# Antibody Fv variants against a Photorhabdus luminescens protein

The target is a protein, or possibly one domain of it, from Photorhabdus luminescens subsp. laumondii TTO1 (complete genome segment 11/17).

Target sequence: MQKIRLWIISNYNYPVIVNNESLVVDIDTDKSIARFTVWDDLSCMLEILDVDTEKYIINERRELASDNEVIEAFKEFHSLLN

Starting Fv, with VH and VL each numbered sequentially: VH: QVQLQESGPGLVKPSETLSLTCTVSGFSIDFQFWHWVRQAPGKGLEWLGVIMYTGFKQYNTPFTSRLTISVDTSKNQFSLKLSSVTAADTAVYYCAREELVYLDHWGQGTLVTVSS VL: EIVLTQSPDFQSVTPKEKVTITCRASQSIYKRLHWYQQKPDQSPKLLIKHASTLESGIPSRFSGSGSGTDFTLTINSLEAEDAATYYCQQVSVNGGTFGQGTKLEIK

This is the structural model for those sequences.
Amino acid sequence: MQKIRLWIISNYNYPVIVNNESLVVDIDTDKSIARFTVWDDLSCMLEILDVDTEKYIINERRELASDNEVIEAFKEFHSLLN
Amino acid sequence: QVQLQESGPGLVKPSETLSLTCTVSGFSIDFQFWHWVRQAPGKGLEWLGVIMYTGFKQYNTPFTSRLTISVDTSKNQFSLKLSSVTAADTAVYYCAREELVYLDHWGQGTLVTVSS
Amino acid sequence: EIVLTQSPDFQSVTPKEKVTITCRASQSIYKRLHWYQQKPDQSPKLLIKHASTLESGIPSRFSGSGSGTDFTLTINSLEAEDAATYYCQQVSVNGGTFGQGTKLEIK
């Protein structure tokens, strides 16, 4: 979990909350409500709601096998914010 | 259908620990955010804190020294402990489930009276 | 800490009138603002999520609007059963807050 947190804070300026091997990032924008969640088993949840259309841009649970796969999932998540 | 039910002693003596349990049915407690909220008689809603198993915890600032929220996944329950209670802690206590930043399901609430 | 301030604290209302309740956040919360209704001796009930999205099963006379710091709950043709206390609420990874509440009573 700390590798993922360190990578995110090294590459982005979002608050990252790590607690008992879980990680949560809320990303507020004018256009979306977004949350990236990672559990201790490296499953994660990618949630982006478009506030204007009231539809999810992404709403996916993933079961991943490594910190690097989680980092790639976060890159995908972040790219959908735009 | 998701249901939440608070349980615990309705009367607690001052300086003791208030202890409540929320039993969740119809949904796994894993991988969700679970909240405690209280309401003193005649007053508004007060957010106490949140837990996600097995990690994220956040407590309302005035309660950080006295409040503990925990999860027992084997029983599909989460719990609240509030230490060193006074009459000011008399309230109805609610548990609730969070769906992306809002509370969609609430328990019935349980009154806890702190009486000397 | 994010403070939510509701207005008015209390309003005496007549059936079939339009009622407007406001909630102001101490800093921008984008659309992360939710509205709850609480009747005496009952748990709060979600009405509006994400500032403007009506929860399933809630009558269409309820609507929400706003973003950033200023939010409004509207009841477009008040019914007697709408007498209740209304709360705005926000939750983030940094904590949660409720507004102080707005009590509506029927004249």

Every structure here is predicted, and all statements about binding are inferred from those models without any measurement.

## CDR-H1

Trial 1 makes the mutation VH F31Y, adding a hydroxyl to a ring that rests against target W39 and R61. Predicted affinity is essentially unchanged, and the starting design remains the baseline, the best design so far, on which each trial is built.

The tyrosine keeps the contact with target R61 but not W39, and elsewhere VH L100 loses touch with target R35. Either aromatic ring appears acceptable here.

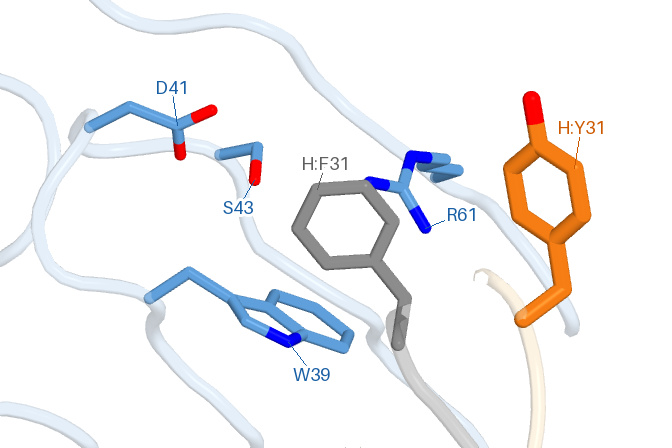
VH F31Y beside target W39 and R61, with the old side chain in gray, the new one in orange and target residues in blue. Throughout, dashed lines are the polar contacts of just the one model drawn; the discussion ignores those that don't recur across predictions.

## CDR-H2, CDR-H3 and CDR-L3

Trial 2 combines VH F56Q/L100W. In the baseline, VH F56 lies against target I17 and V24, while VH L100 sits among target I33, R35, E47 and Y56. Predicted affinity is far lower, and both mutations are dropped.

The variant cannot be placed reliably on the target, so its contacts are unknown. Glutamine may cover the hydrophobic strand residues poorly, and tryptophan may be too large for the leucine's site, but the trial does not separate these effects.

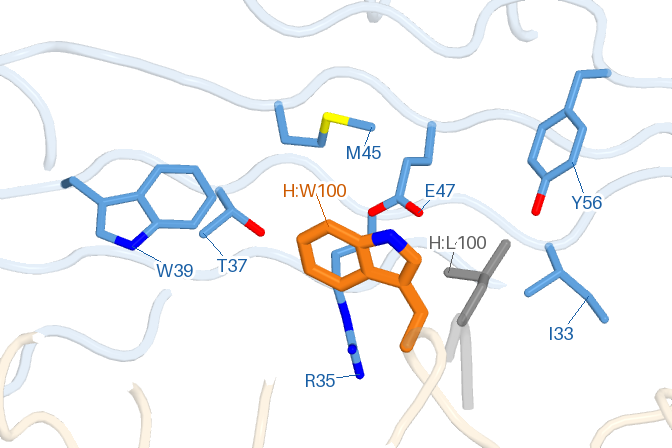
VH L100W, superimposed on the baseline pose, among target I33, R35, E47 and Y56.

Trial 3 tests VH K57T/VL N94L. VH K57 makes a backbone hydrogen bond to target N19, and VL N94 has no consistent contact with the target. The pair gives higher predicted affinity and becomes part of the baseline.

VH T57 retains the backbone bond and adds further hydrogen bonding to target N19. VL L94 just brushes target P15 and I17. A short polar side chain suits an asparagine partner, and leucine suits nonpolar neighbors, so either mutation or both could account for the gain.

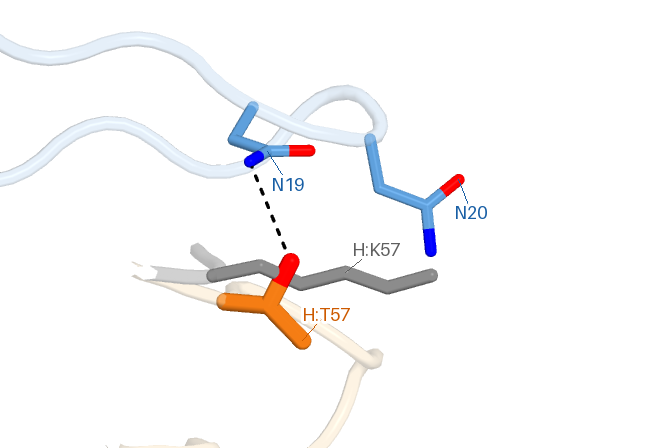
VH K57T next to target N19 and N20.

Trial 4 changes adjacent glutamates with VH E98Q/E99F. VH E98 forms a salt bridge with target R35, whereas VH E99 only grazes target Y56. The result is a much lower predicted affinity, and the baseline stands.

No dependable model of the complex emerges. Glutamine lacks the charge that pairs with arginine, which is a plausible cause, although the bulky phenylalanine could also disturb the loop.

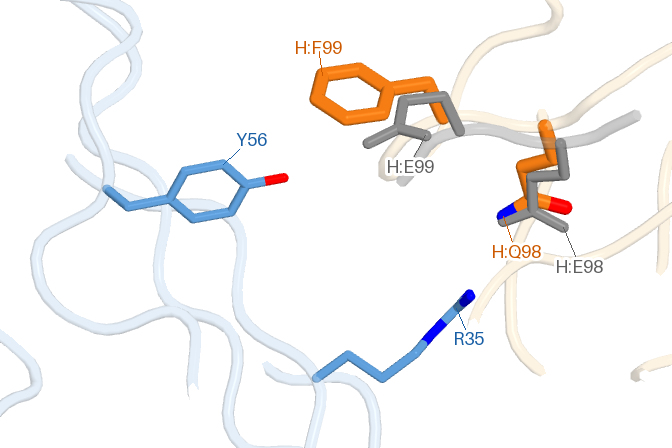
VH E98Q/E99F with target R35 and Y56.

Trial 5, VH T54S, removes a methyl group from a residue that hydrogen-bonds to target S22 and touches target D40. Predicted affinity stays about level, so the baseline keeps its threonine.

Serine preserves the bond to target S22 and gives up the contact with D40. In this setting, the methyl group seems to contribute little.

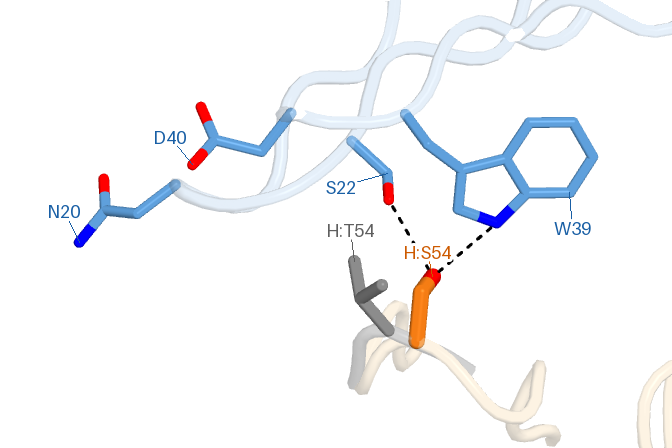
VH T54S near target N20, S22, W39 and D40.

## CDR-L1

Trial 6 introduces VL K31V where the lysine leans on target V51. Predicted affinity is far lower with valine, and the mutation is set aside.

The prediction settles on no trustworthy binding position, so contacts cannot explain the loss. A short, branched side chain may fail to reach as far as lysine does, or the positive charge may matter near target D52. A hydrophobic partner alone does not mean that a hydrophobic replacement will help.

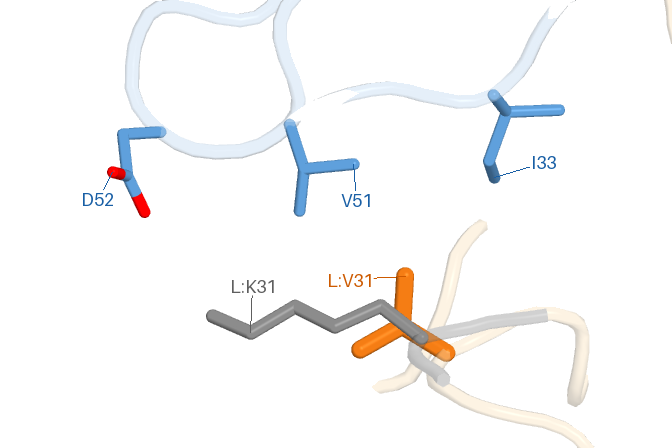
VL K31V with target I33, V51 and D52.

## CDR-H2 and CDR-L2

Trial 7 makes VH Y53D. The tyrosine engages target W39 through a backbone hydrogen bond. Predicted affinity is higher, and aspartate is carried forward.

VH D53 also hydrogen-bonds to target W39, while VH L100 loses its contact with target R35. A carboxylate can accept a bond from the indole NH of tryptophan, so the small side chain may be more useful here than a large ring with no steady packing partner.

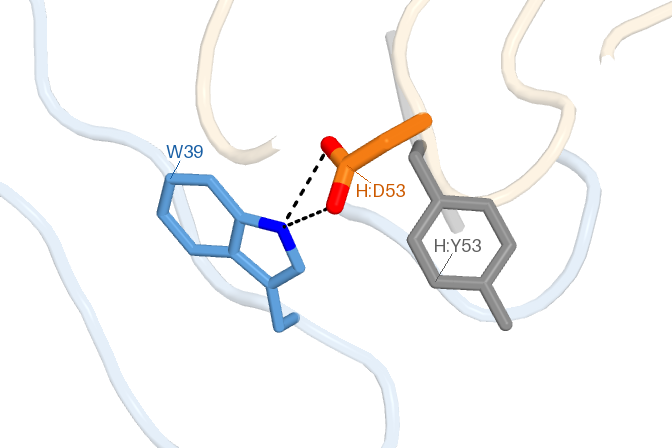
VH Y53D beside target W39.

Trial 8 pairs VH M52F/VL T53S. VH M52 fits against target T37 and W39, and VL T53 both touches and hydrogen-bonds to target E54. This variant has much lower predicted affinity, and neither mutation is kept.

VH F52 still meets target T37 and W39, but nearby VH T54 loses its hydrogen bonds to target N20 and S22. VL S53 touches target E54 without bonding to it. A new hydrogen bond from VH E99 to target Y56 evidently does not compensate. The rigid ring may displace CDR-H2, though the VL mutation could share the responsibility.

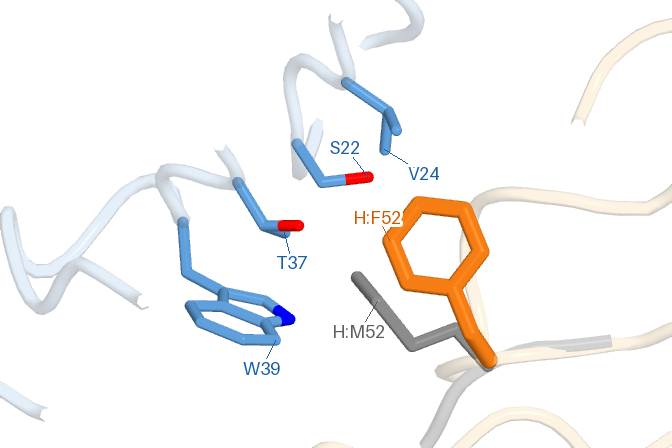
VH M52F among target S22, V24, T37 and W39.

## The base of CDR-H3

Trial 9 places VH L103F at a position with no lasting target contact. There is no appreciable change in predicted affinity, and leucine stays in the baseline.

Phenylalanine does not engage the target either. The position probably tolerates the larger residue because it lies outside the interface.

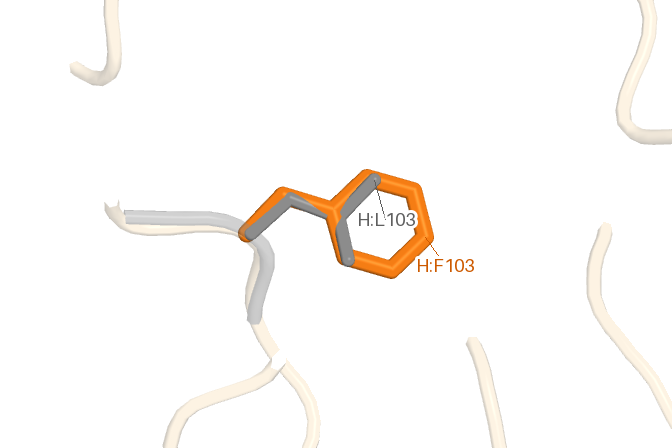
VH L103F, with no target residue close enough to be drawn.

## CDR-L2

Trial 10 tests VL H50D. The histidine lies against target I33, L49 and E54 and hydrogen-bonds to that glutamate. Predicted affinity is far lower, so histidine is retained.

The modelled placement is too uncertain to yield contacts. Aspartate would bring a negative charge close to target E54 and remove a ring from a hydrophobic patch, and both changes are likely to be unfavorable.

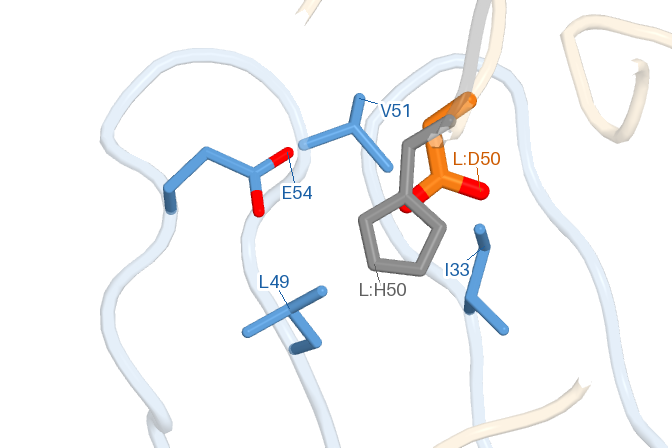
VL H50D, overlaid on the baseline pose, with target I33, L49, V51 and E54.

## The CDR-H2 turn

Trial 11 applies VH T54S to a baseline that now contains VH D53. Here the threonine makes a backbone hydrogen bond to target N20, bonds to target S22 and touches target W39. Predicted affinity comes out higher, and serine joins the baseline.

VH S54 keeps the hydrogen bonds and no longer presses on target W39. The same mutation is neutral in trial 5, and the two backgrounds differ only by VH Y53D. That neighbor may reposition the loop so that the methyl group becomes a hindrance. The value of a mutation can thus depend on the sequence around it.

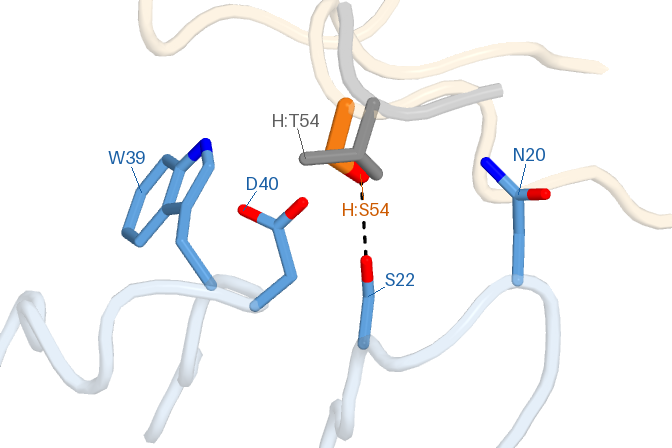
VH T54S with target N20, S22, W39 and D40.

Trial 12 makes VH G55R, replacing a glycine that lightly touches target N19 and N20. With arginine, predicted affinity is much lower, and the baseline is unchanged.

VH R55 forms a salt bridge with target D40. However, VH D53 loses its hydrogen bond to target W39, and VH S54 loses those to target N20 and S22. Glycine probably permits a backbone shape that holds these neighbors in place, and the new ion pair seems a poor exchange for them.

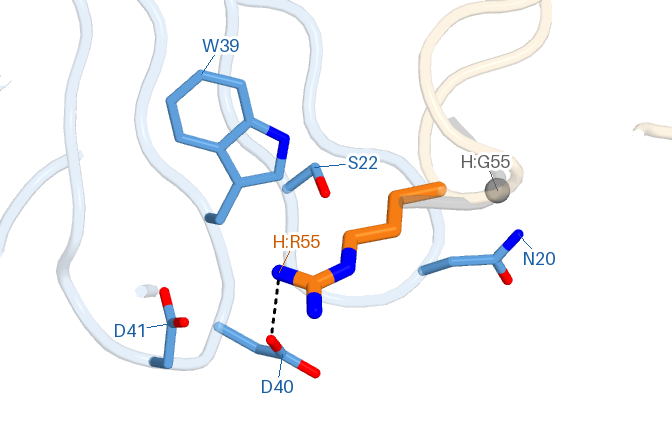
VH G55R near target N20, S22, W39 and D40.

Trial 13 introduces VH M52Y alone, at the methionine that contacts target T37 and W39. Predicted affinity is far lower, and methionine stays.

The tyrosine touches target W39 but not T37. VL V93 gains a contact with target P15, yet the hydrogen bonds from VH D53 and S54 to target W39, N20 and S22 disappear. Both aromatic replacements at VH position 52 thus coincide with lost bonds at VH position 54, suggesting that a slender, flexible side chain lets the turn sit closer to the target.

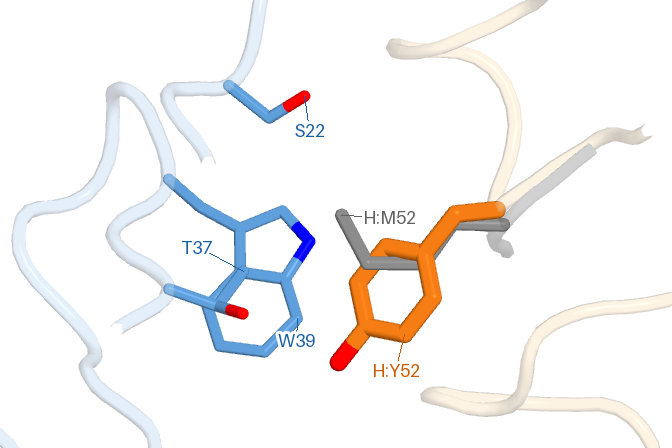
VH M52Y beside target S22, T37 and W39.

## The loops facing target V24 and R35

Trial 14 combines VH F56W/VL S92R. VH F56 now covers target I17, N19, S22 and V24, while VL S92 makes only glancing contact with target D26 and R35. The combination has much lower predicted affinity and is discarded.

No reliable binding arrangement is predicted. Tryptophan may overfill the phenylalanine's site, and arginine may crowd the interface or repel target R35. Neither mutation is tested alone, so the cause remains open.

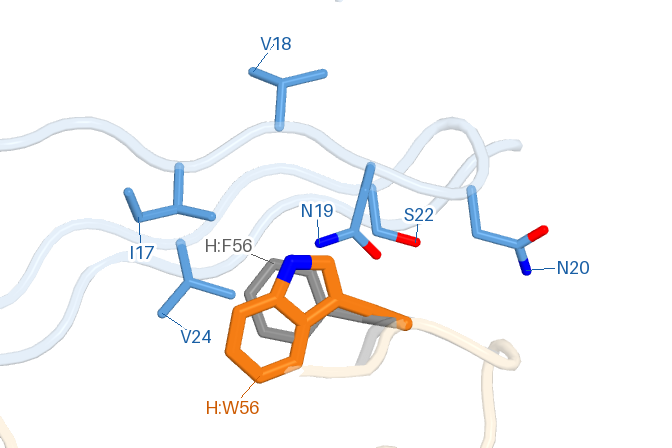
VH F56W, superimposed on the baseline pose, with target I17, N19, S22 and V24.

Trial 15 makes VH E98Y at the glutamate that pairs with target R35. Predicted affinity is far lower, and the baseline keeps glutamate.

This complex also cannot be modelled with confidence. Tyrosine removes the negative charge, as glutamine does in trial 4. Loss of the salt bridge would fit both results, although the added bulk may matter here too.

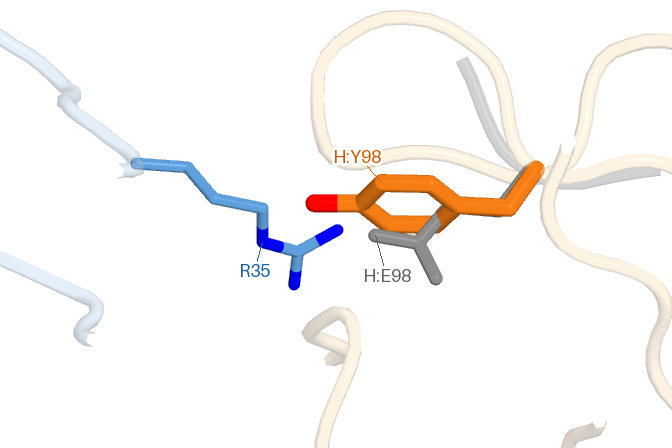
VH E98Y, overlaid on the baseline pose, next to target R35.

## The whole interface

The best design of the series is the baseline set in trial 11, which carries VH Y53D/T54S/K57T and VL N94L. Its predicted affinity is far higher than that of the starting design, and its interface is modelled with confidence.

Final sequence: VH: QVQLQESGPGLVKPSETLSLTCTVSGFSIDFQFWHWVRQAPGKGLEWLGVIMDSGFTQYNTPFTSRLTISVDTSKNQFSLKLSSVTAADTAVYYCAREELVYLDHWGQGTLVTVSS VL: EIVLTQSPDFQSVTPKEKVTITCRASQSIYKRLHWYQQKPDQSPKLLIKHASTLESGIPSRFSGSGSGTDFTLTINSLEAEDAATYYCQQVSVLGGTFGQGTKLEIK

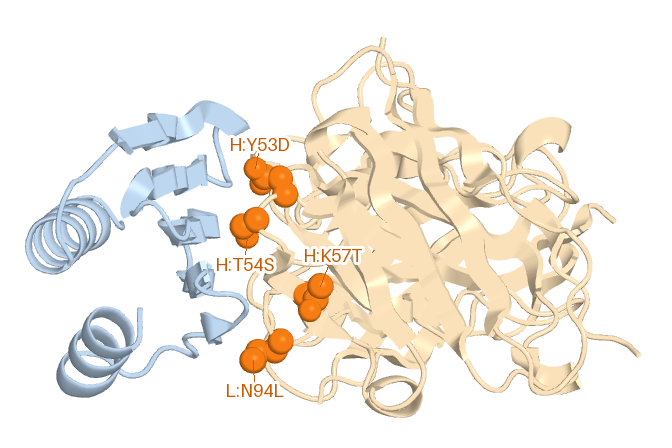
The whole final complex, with the target in pale blue, the binder in pale orange and the side chains that differ from the start as orange spheres.

The predictions favor a binder that covers the target's exposed strands with hydrophobic side chains of fitting size. VH F56 and VL V93 lie on target I17 and V24, and VL L94 now rests on target P15 and I17. VH L100, VH V101 and VL H50 gather around target I33, while VH F33 spans target V24 and R35. Beside target R61, VH position 31 accepts phenylalanine or tyrosine.

They also favor complementary charges and polar groups: glutamate at VH position 98 for target R35, histidine at VL position 50 beside target E54, and lysine at VL position 31 near target V51 and D52. VL R32 forms salt bridges with target D26 and D28, although no trial tests their importance.

In CDR-H2, the preferred pattern is a flexible VH M52, a glycine at VH position 55, and the small polar residues VH D53, S54 and T57, which hydrogen-bond to target W39, N20, S22 and N19. The models argue against aromatic rings at VH positions 52 and 98, arginine at VH position 55, valine at VL position 31 and aspartate at VL position 50. Tryptophan at VH position 56 or 100 is suspect as well, though only from paired mutations. Wherever a variant gains a contact but loses the hydrogen bonds of the CDR-H2 turn, predicted affinity is far lower.